# Tuning a minibinder against a bacterial DUF5615 protein

The binder covers a helix and the neighbouring strands of its target, a bacterial DUF5615 domain-containing protein. The surface combines hydrophobic leucine and isoleucine side chains with positively charged lysines and arginines.

Target sequence: MKIKLYLNENLSDDIAKRLRADGIDAVSSHETGMDTRDDHTQMQFAVSRERAIVSINKKDFIRIHLEYLKNGREHWGVILSNDIDHSVIYRRLLRLVGMLQADDIKNQLRRLHDFRR

Starting binder, 94 residues: MLEEARELLSKAKSKSGKSRKKLLKELAREFAIILLEILDKRDDDDDDEIEDFAYLYNRISGIGEISDDEAEKKGLEYYEKFLKALEEDIKRRQ

Structure prediction before any mutation:
């Protein structure tokens, strides 16, 4: 099963649009109307849609990941990036999805830095 | 809280197979609790250290579903490294 992505509000919806032009199932919080919701609500939405969540809010989503694991709750992946150029984030996401399947990141925390060249 | 994690790690080292995997999953949940308490107590630039701990923990939690003995041995090494790093971090901050 291919990875499906949900990009939180701090990431441009242009990244999601660019990824979709490449054939990747990606949406942004802005495009779904979730961009004003808190992080837990956005996480629940991404999980309900079987999407990995992508964020630059590392501390907040590390906490959410750990809470899910502590409580035995499942998610479809948390992908964290530094606050860097969005074209770099796009290229690393493209590489990540090309290298992994959904089961490879299910319930996992991944750093996008690991997908640089 | 580190005492419970140390006991689980010691038991896991003395077991193998499914018993070890079960103990490693319990250990992973204990580490999640420890990391959450660290996050609650720290609002400074330690985010990079906590990120490193969380990524080490994440790799450990996935290993418990693999029956490969080498993967399990590597998992025990990660748990030991992670626990030592937590013990030193807590001592440094006391």
């Amino acid at each position: 099963m291919k990875i499906k992505l949900y990009l939180n509000e701090n990431l441009s919806d242009d990244i999601a649009k660019r990824l979709r032009a490449d054939g990747i199932d990606a949406v942004s919080s802005h495009e779904t109307g979730m961009d004003t919701r808190d992080d837990h609500t956005q996480m629940q939405f991404a999980v309900s849609r079987e999407r990995a969540i992508v964020s630059i809010n590392k501390k907040d989503f590390i906490r959410i990941h750990l809470e899910y694991l502590k409580n035995g709750r499942e998610h479809w992946g948390v992908i964290l990036s530094n606050d860097i150029d969005h074209s770099v984030i796009y290229r690393r996401l493209l590489r990540l999805v090309g290298m992994l399947q959904a089961d490879d990141i299910k319930n996992q925390l991944r750093r996008l830095h690991d997908f640089r060249r | 809280m580190l005492e419970e994690a140390r006991e689980l790690l010691s038991k896991a080292k003395s077991k193998s197979g499914k018993s070890r995997k079960k103990l490693l999953k319990e250990l992973a949940r204990e580490f999640a609790i420890i990391l959450l308490e660290i996050l609650d107590k720290r609002d400074d630039d330690d985010d990079d250290e906590i990120e490193d701990f969380a990524y080490l923990y994440n790799r450990i939690s996935g290993i418990g579903e693999i029956s490969d003995d080498e993967a399990e041995k590597k998992g025990l090494e990660y748990y030991e490294k992670f626990l030592k790093a937590l013990e030193e971090d807590i001592k440094r901050r006391q």

At the start, binder helix 2 lies along target Lys59, Arg63, Leu66, Glu67 and Lys70. Binder helix 3 meets the same target helix, including Lys58, Ile62 and Leu69, and reaches the strand carrying Gln108, Leu109 and Arg111.

All structures and outcomes here are computed predictions, and none comes from an experiment. Each mutant is built on and compared with the best design so far, called the incumbent.

## 1. Asp52Ala

Asp52, on binder helix 3, forms a salt bridge with target Arg111. The binder bearing Asp52Ala is predicted to outperform the starting design and becomes the incumbent.

Ala52 makes no lasting contact with the target, so the contacts alone do not explain the gain. An exposed salt bridge may be worth little here, and alanine, which favors helices more than aspartate does, may steady helix 3.

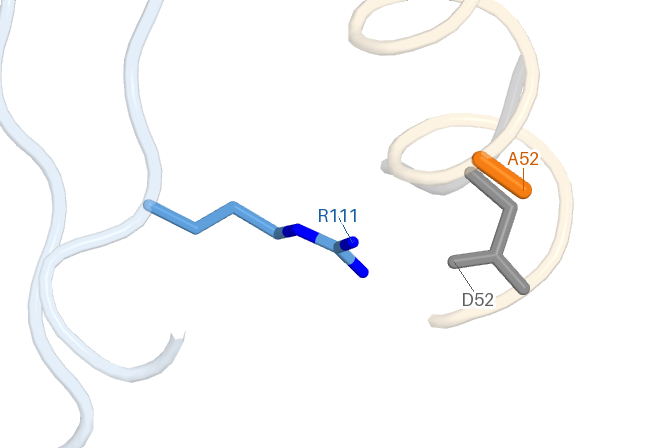
Asp52Ala beside target Arg111, with the old side chain in gray, the new one in orange and the target in blue. Dashes in these pictures mark polar contacts in a single prediction; the discussion ignores those that don't recur across predictions.

## 2. Arg29Ser and Tyr55Glu

Binder Arg29, on helix 2, hydrogen-bonds to the backbone of target Lys70, while Tyr55, on helix 3, rests against target Arg111. With Arg29Ser and Tyr55Glu, predicted binding suffers badly, and the incumbent stays.

The mutant cannot be placed reliably on the target. Serine may be too short for the hydrogen bond, and glutamate, despite its complementary charge, lacks a ring to lay against arginine. Either loss could be responsible.

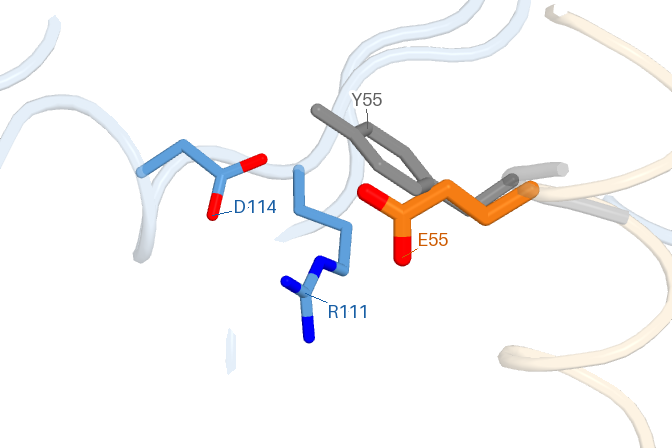
Tyr55Glu with target Arg111 and Asp114.

## 3. Leu36Glu and Ala54Tyr

Leu36, on binder helix 2, nestles among target Arg63, Leu66, Glu67 and Lys70. Ala54, on helix 3, grazes target Ile62 and Leu109. In the prediction, Leu36Glu with Ala54Tyr appears to compromise binding severely, and the pair is dropped.

No trustworthy complex emerges. Glutamate would put a charge beside target Leu66 and the like-charged Glu67, and tyrosine may not fit where alanine sits. These effects cannot be separated.

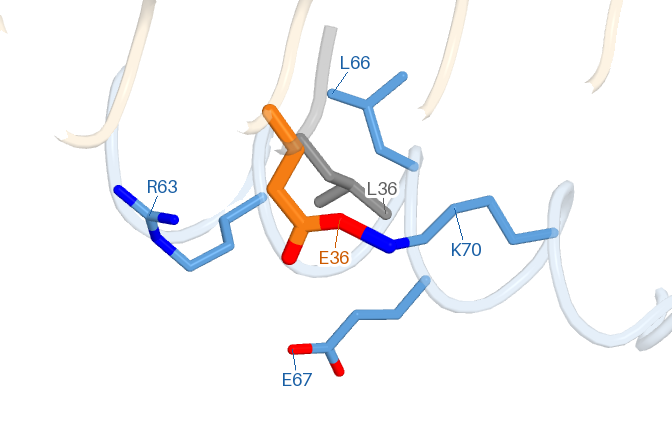
Leu36Glu with target Arg63, Leu66, Glu67 and Lys70.

## 4. Asp40Thr

Asp40, on binder helix 2, makes a salt bridge with target Arg63. The binder bearing Asp40Thr falls far below the incumbent in predicted binding and is set aside.

Its placement is uncertain, but this single mutation shows that the position matters. Threonine is uncharged, and its β-branched side chain suits helices poorly. Losing the pairing with Arg63 is the likeliest cause, suggesting that salt bridges on this surface differ greatly in value.

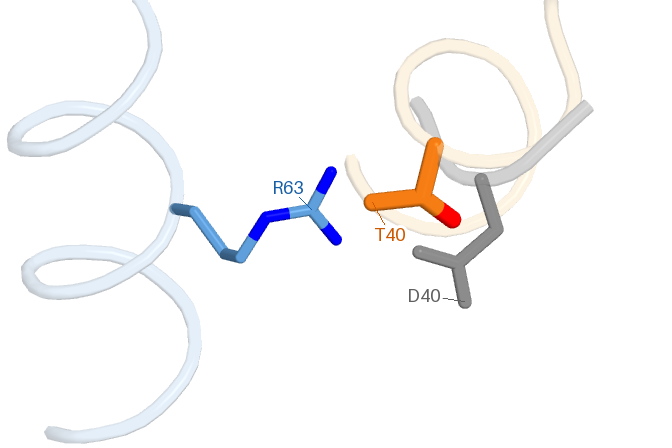
Asp40Thr near target Arg63, with the mutant overlaid on the incumbent's pose.

## 5. Leu35Trp and Ile50Phe

Binder Leu35, on helix 2, presses on target Leu66, and Ile50, on helix 3, just reaches target Ile62. With Leu35Trp and Ile50Phe, modelled binding drops steeply, so neither is kept.

The complex is too uncertain to show new contacts. Both replacements are hydrophobic but bulkier, and either ring could crowd the interface or disturb the binder's own helix packing.

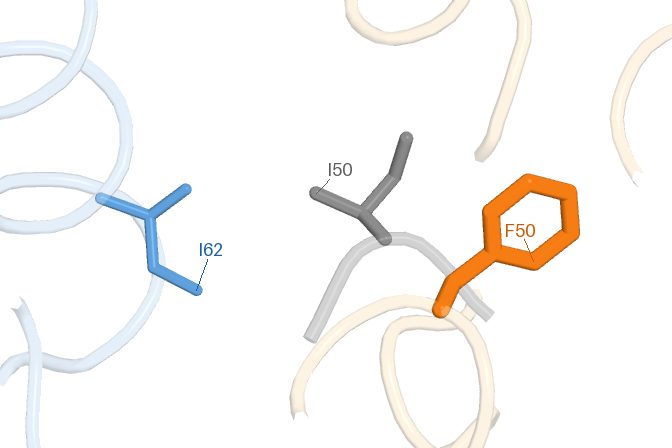
Ile50Phe near target Ile62, with the mutant overlaid on the incumbent's pose.

## 6. Leu35Lys and Glu51Leu

Binder Leu35 contacts target Leu66. Glu51, on helix 3, lies against target Lys58, Ile62 and Arg111, forming a salt bridge with the lysine. As computed, Leu35Lys with Glu51Leu appears to weaken binding greatly, and the incumbent holds.

No dependable binding mode is found. The mutant adds a charge at a hydrophobic contact and removes one from an ion pair, and either mismatch could account for the result.

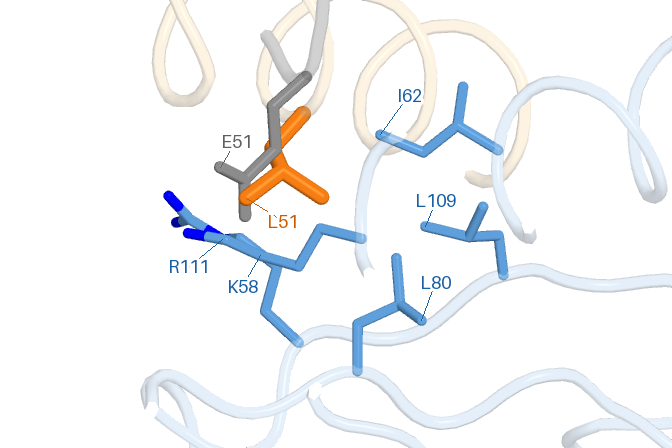
Glu51Leu with target Lys58, Ile62, Leu80, Leu109 and Arg111.

## 7. Leu36Tyr and Glu51Arg

Binder Leu36 sits against the target helix around Leu66, and binder Glu51 pairs with target Lys58. The binder bearing Leu36Tyr and Glu51Arg is predicted to underperform the incumbent by a wide margin and is discarded.

Its position on the target is unresolved. Arginine would probably be repelled by target Lys58 and Arg111, while tyrosine may be too large for the leucine's place.

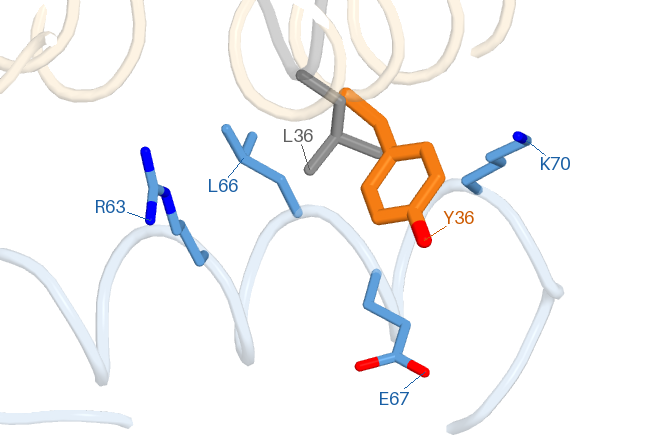
Leu36Tyr with target Arg63, Leu66, Glu67 and Lys70.

## 8. Leu36Phe and Glu51Leu

The same binder residues change: Leu36, facing target Leu66 and its neighbours, and Glu51, facing target Lys58. With Leu36Phe and Glu51Leu, expected binding suffers heavily, and the incumbent remains.

Again there is no reliable complex to inspect. This mutant adds no positive side chain, so losing the salt bridge or putting a ring at position 36 may be damaging enough.

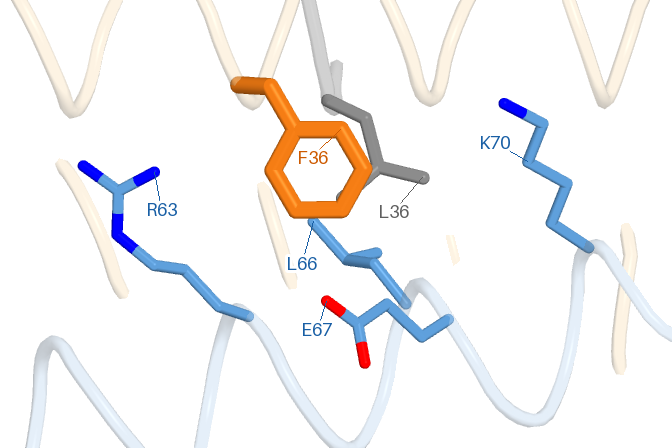
Leu36Phe with target Arg63, Leu66, Glu67 and Lys70.

## 9. Leu39Lys

Leu39, on binder helix 2, leans on target Lys59 and Arg63. In the prediction, Leu39Lys appears to compromise binding severely, and it is not retained.

The mutant finds no convincing placement. Leucine can lie along the hydrocarbon stems of these basic residues, whereas lysine brings a positive charge between them, making repulsion a likely cause.

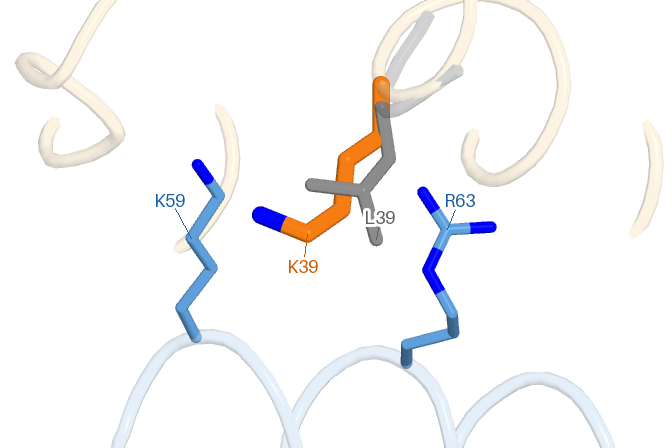
Leu39Lys with target Lys59 and Arg63.

## 10. Asp47Ile and Asn58Ser

Both positions lie on binder helix 3. In the incumbent, Asp47 has no persistent target contact, while Asn58 touches target Gln108 and Leu109 and hydrogen-bonds to the Leu109 backbone. The binder bearing Asp47Ile and Asn58Ser is predicted to outperform the incumbent and replaces it.

Ile47 now rests on target Lys59 and Ile62. Ser58 keeps the Leu109 hydrogen bond and the Gln108 contact, and adds a backbone hydrogen bond to Gln108. Binder Leu39, Glu51 and Tyr55 gain contacts with target Ile62, Leu80 and Arg110, respectively. Added hydrophobic cover, a closer fit to the strand, or both may explain the gain.

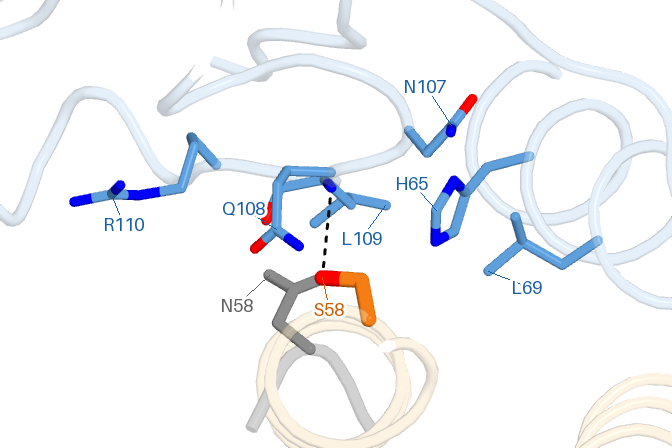
Asn58Ser with target His65, Leu69, Asn107, Gln108, Leu109 and Arg110.

## 11. Ile50Leu

Binder Ile50 only brushes target Ile62. With Ile50Leu, predicted binding suffers, so isoleucine stays.

Leu50 touches Ile62 just as lightly, and binder Arg42 gains a backbone hydrogen bond to target Lys59. These contacts do not explain the decline. Isoleucine's shape may matter within the binder, which would also fit mutant 5.

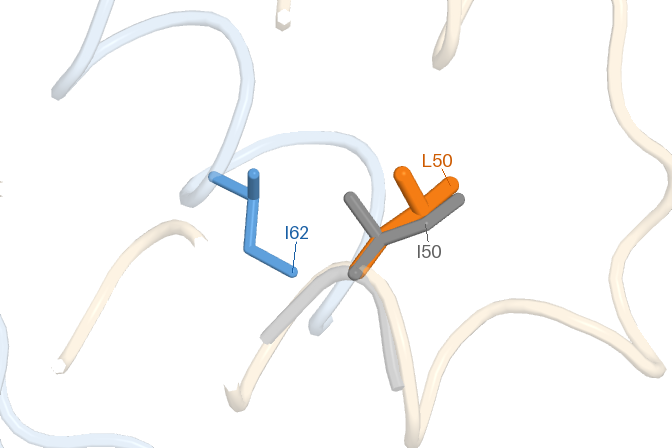
Ile50Leu beside target Ile62.

## 12. Glu51Lys and Tyr57Trp

Binder Glu51 pairs with target Lys58 and touches Ile62, Leu80 and Arg111. Tyr57, on binder helix 3, covers target Leu66 and Leu69. As modelled, Glu51Lys with Tyr57Trp appears to impair binding greatly, and both are dropped.

Lys51 retains only the Ile62 contact, and Trp57 merely skims Leu69. Binder Ala32 gains contact with target Leu66 and Leu69, but binder Leu39 and Ile47 leave Ile62, and binder Asp48 loses its salt bridge to Lys58. Charge reversal may push this part of helix 3 away, although the larger ring could also shift it.

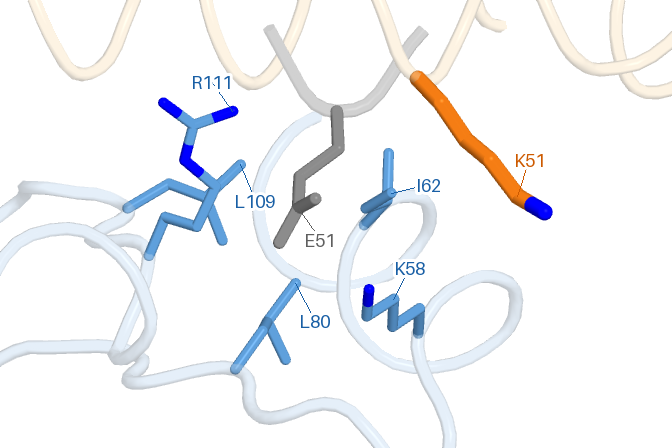
Glu51Lys with target Lys58, Ile62, Leu80, Leu109 and Arg111.

## 13. Arg59Ala and Glu88Ala

Binder Arg59, on helix 3, sits near the like-charged target Arg110. Glu88, on helix 4, has no regular contact with the target. The binder bearing Arg59Ala and Glu88Ala is predicted to underperform the incumbent and is not carried forward.

Ala59 grazes target Gln108, and binder Tyr57 loses contact with target Leu66. Any relief from repulsion seems to be outweighed, perhaps by lost packing or by an effect of either mutation on the binder's fold.

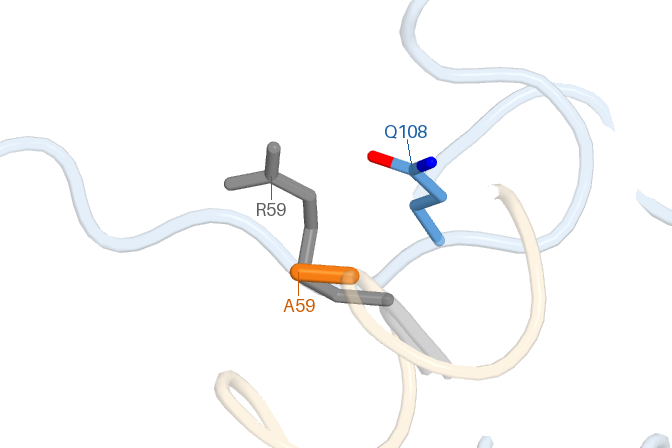
Arg59Ala beside target Gln108.

## 14. Ile33Ser and Tyr57Val

Binder Ile33, on helix 2, touches target Lys70, and binder Tyr57 lies over target Leu66 and Leu69. With Ile33Ser and Tyr57Val, predicted binding improves, and this mutant becomes the incumbent.

Ser33 still meets Lys70, and Val57 keeps only Leu69. Binder Ala32 now reaches Leu69 and binder Ala54 reaches Leu66, while binder Leu36 and Glu51 lose target Lys70 and Leu80, respectively. Smaller side chains may let the helices settle closer to the target leucines, though neither mutation can be credited alone.

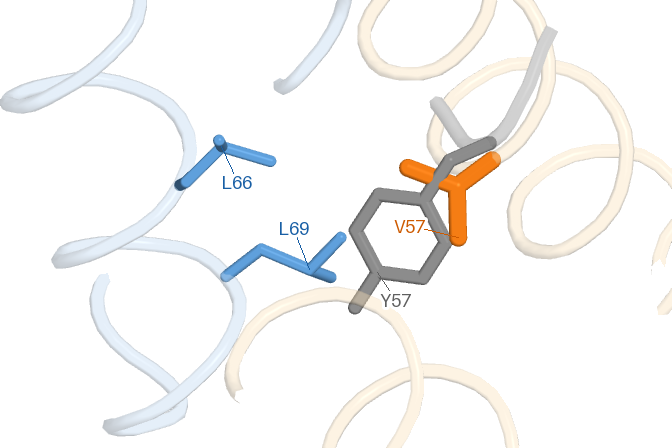
Tyr57Val with target Leu66 and Leu69.

## 15. Arg29Gln and Ile38Val

On binder helix 2, Arg29 now rests against target Lys70, and Ile38 has no stable target contact. In the prediction, Arg29Gln with Ile38Val appears to be roughly neutral, and the incumbent stays.

Gln29 keeps the Lys70 contact, and Val38 remains uninvolved. Binder Ile47 shifts from target Ile62 to Lys58, binder Asp48 loses its salt bridge to Lys58, and binder Arg42 gains a backbone hydrogen bond to target Lys59. These changes may offset one another, and position 29 seems not to need a charge.

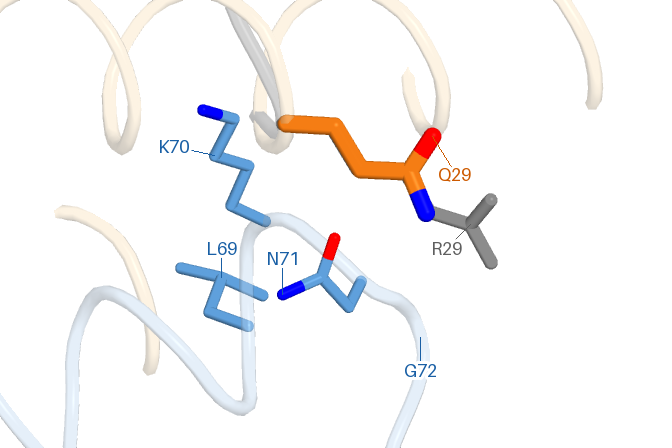
Arg29Gln with target Leu69, Lys70, Asn71 and Gly72.

## 16. Leu39Trp and Ala52Glu

Binder Leu39 lies against target Lys59 and Arg63, and binder Ala52 now lightly touches target Arg111. The binder bearing Leu39Trp and Ala52Glu trails far behind the incumbent in predicted binding and is set aside.

Trp39 keeps the leucine's partners and adds target Ile62, while Glu52 only skims Arg111. Target Lys70 gains contact with binder Leu36 but loses Arg29, and binder Asp48 no longer pairs with target Lys58. Tryptophan may wedge the interface out of position, or an acid at position 52 may be unfavorable, as mutant 1 suggests.

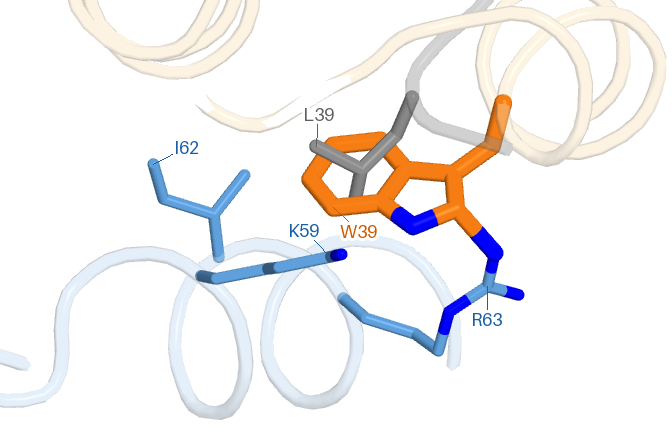
Leu39Trp with target Lys59, Ile62 and Arg63.

## 17. Ala54Ser

Binder Ala54 sits against target Leu66. With Ala54Ser, computed binding is essentially unaffected, and alanine is retained.

Ser54 preserves that contact, and the shifts at binder Arg42, Ile47 and Asp48 seen in mutant 15 recur. Serine is probably small enough to occupy the same space.

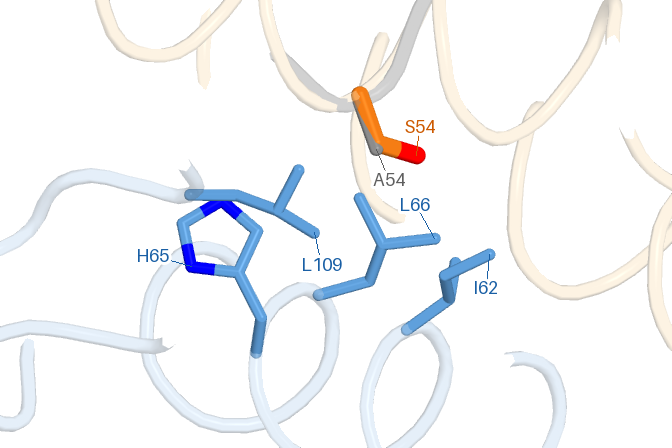
Ala54Ser with target Ile62, His65, Leu66 and Leu109.

## 18. Leu36Phe and Asp40Trp

Binder Leu36 contacts target Arg63, Leu66 and Glu67, and binder Asp40 pairs with Arg63. As modelled, Leu36Phe with Asp40Trp appears to compromise binding sharply, and the incumbent stands.

Phe36 keeps the leucine's contacts and adds target Lys70, which binder Ser33 loses. Trp40 lies on Arg63 but cannot form a salt bridge. That loss is a plausible cause, in line with Asp40Thr, though the ring at position 36 may contribute.

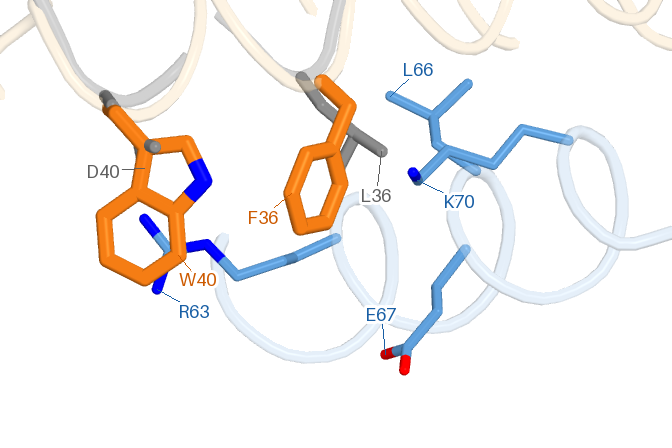
Leu36Phe and Asp40Trp with target Arg63, Leu66, Glu67 and Lys70.

## The final design

The best design is mutant 14, carrying Ile33Ser, Asp47Ile, Asp52Ala, Tyr57Val and Asn58Ser. It is predicted to bind far better than the starting design, and its interface is modelled with confidence.

Final sequence: MLEEARELLSKAKSKSGKSRKKLLKELAREFASILLEILDKRDDDDIDEIEAFAYLVSRISGIGEISDDEAEKKGLEYYEKFLKALEEDIKRRQ

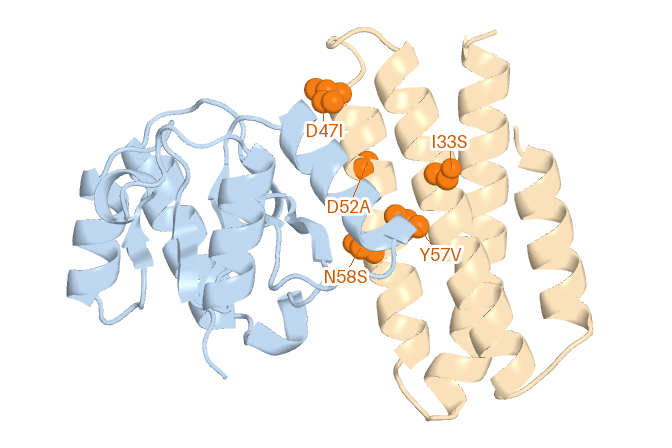
The final complex, with the target in pale blue, the binder in pale orange and side chains that differ from the start as orange spheres.

## What this target wants from a binder

The predictions favor moderately sized aliphatic side chains along the target helix: binder Leu35 and Leu36 over target Leu66, Leu39 against target Lys59 and Arg63, and Ile47 against target Lys59 and Ile62. They also favor acids facing the helix's basic residues, most clearly binder Asp40 opposite Arg63. Binder Glu51 opposite Lys58 looks important too, although it is only ever changed alongside another residue. Binder Asp44 and Asp48 add salt bridges to target Lys59 and Lys58.

Elsewhere on the binder, small residues are preferred: alanine at 52, alanine or serine at 54 and, on the evidence of paired mutations, Ser33, Val57 and Ser58. Ser58 hydrogen-bonds to the target strand, with Tyr55 lying alongside it, and isoleucine is preferred to leucine at 50.

The predictions argue against lysine at binder position 39 and against removing the acid at 40. Paired mutations also caution against positive charge at 35 or 51, glutamate at 36 or 55, and aromatic bulk at 35, 36, 39, 50 or 54. A larger side chain can touch more of this target and still belong to a design with much weaker predicted binding.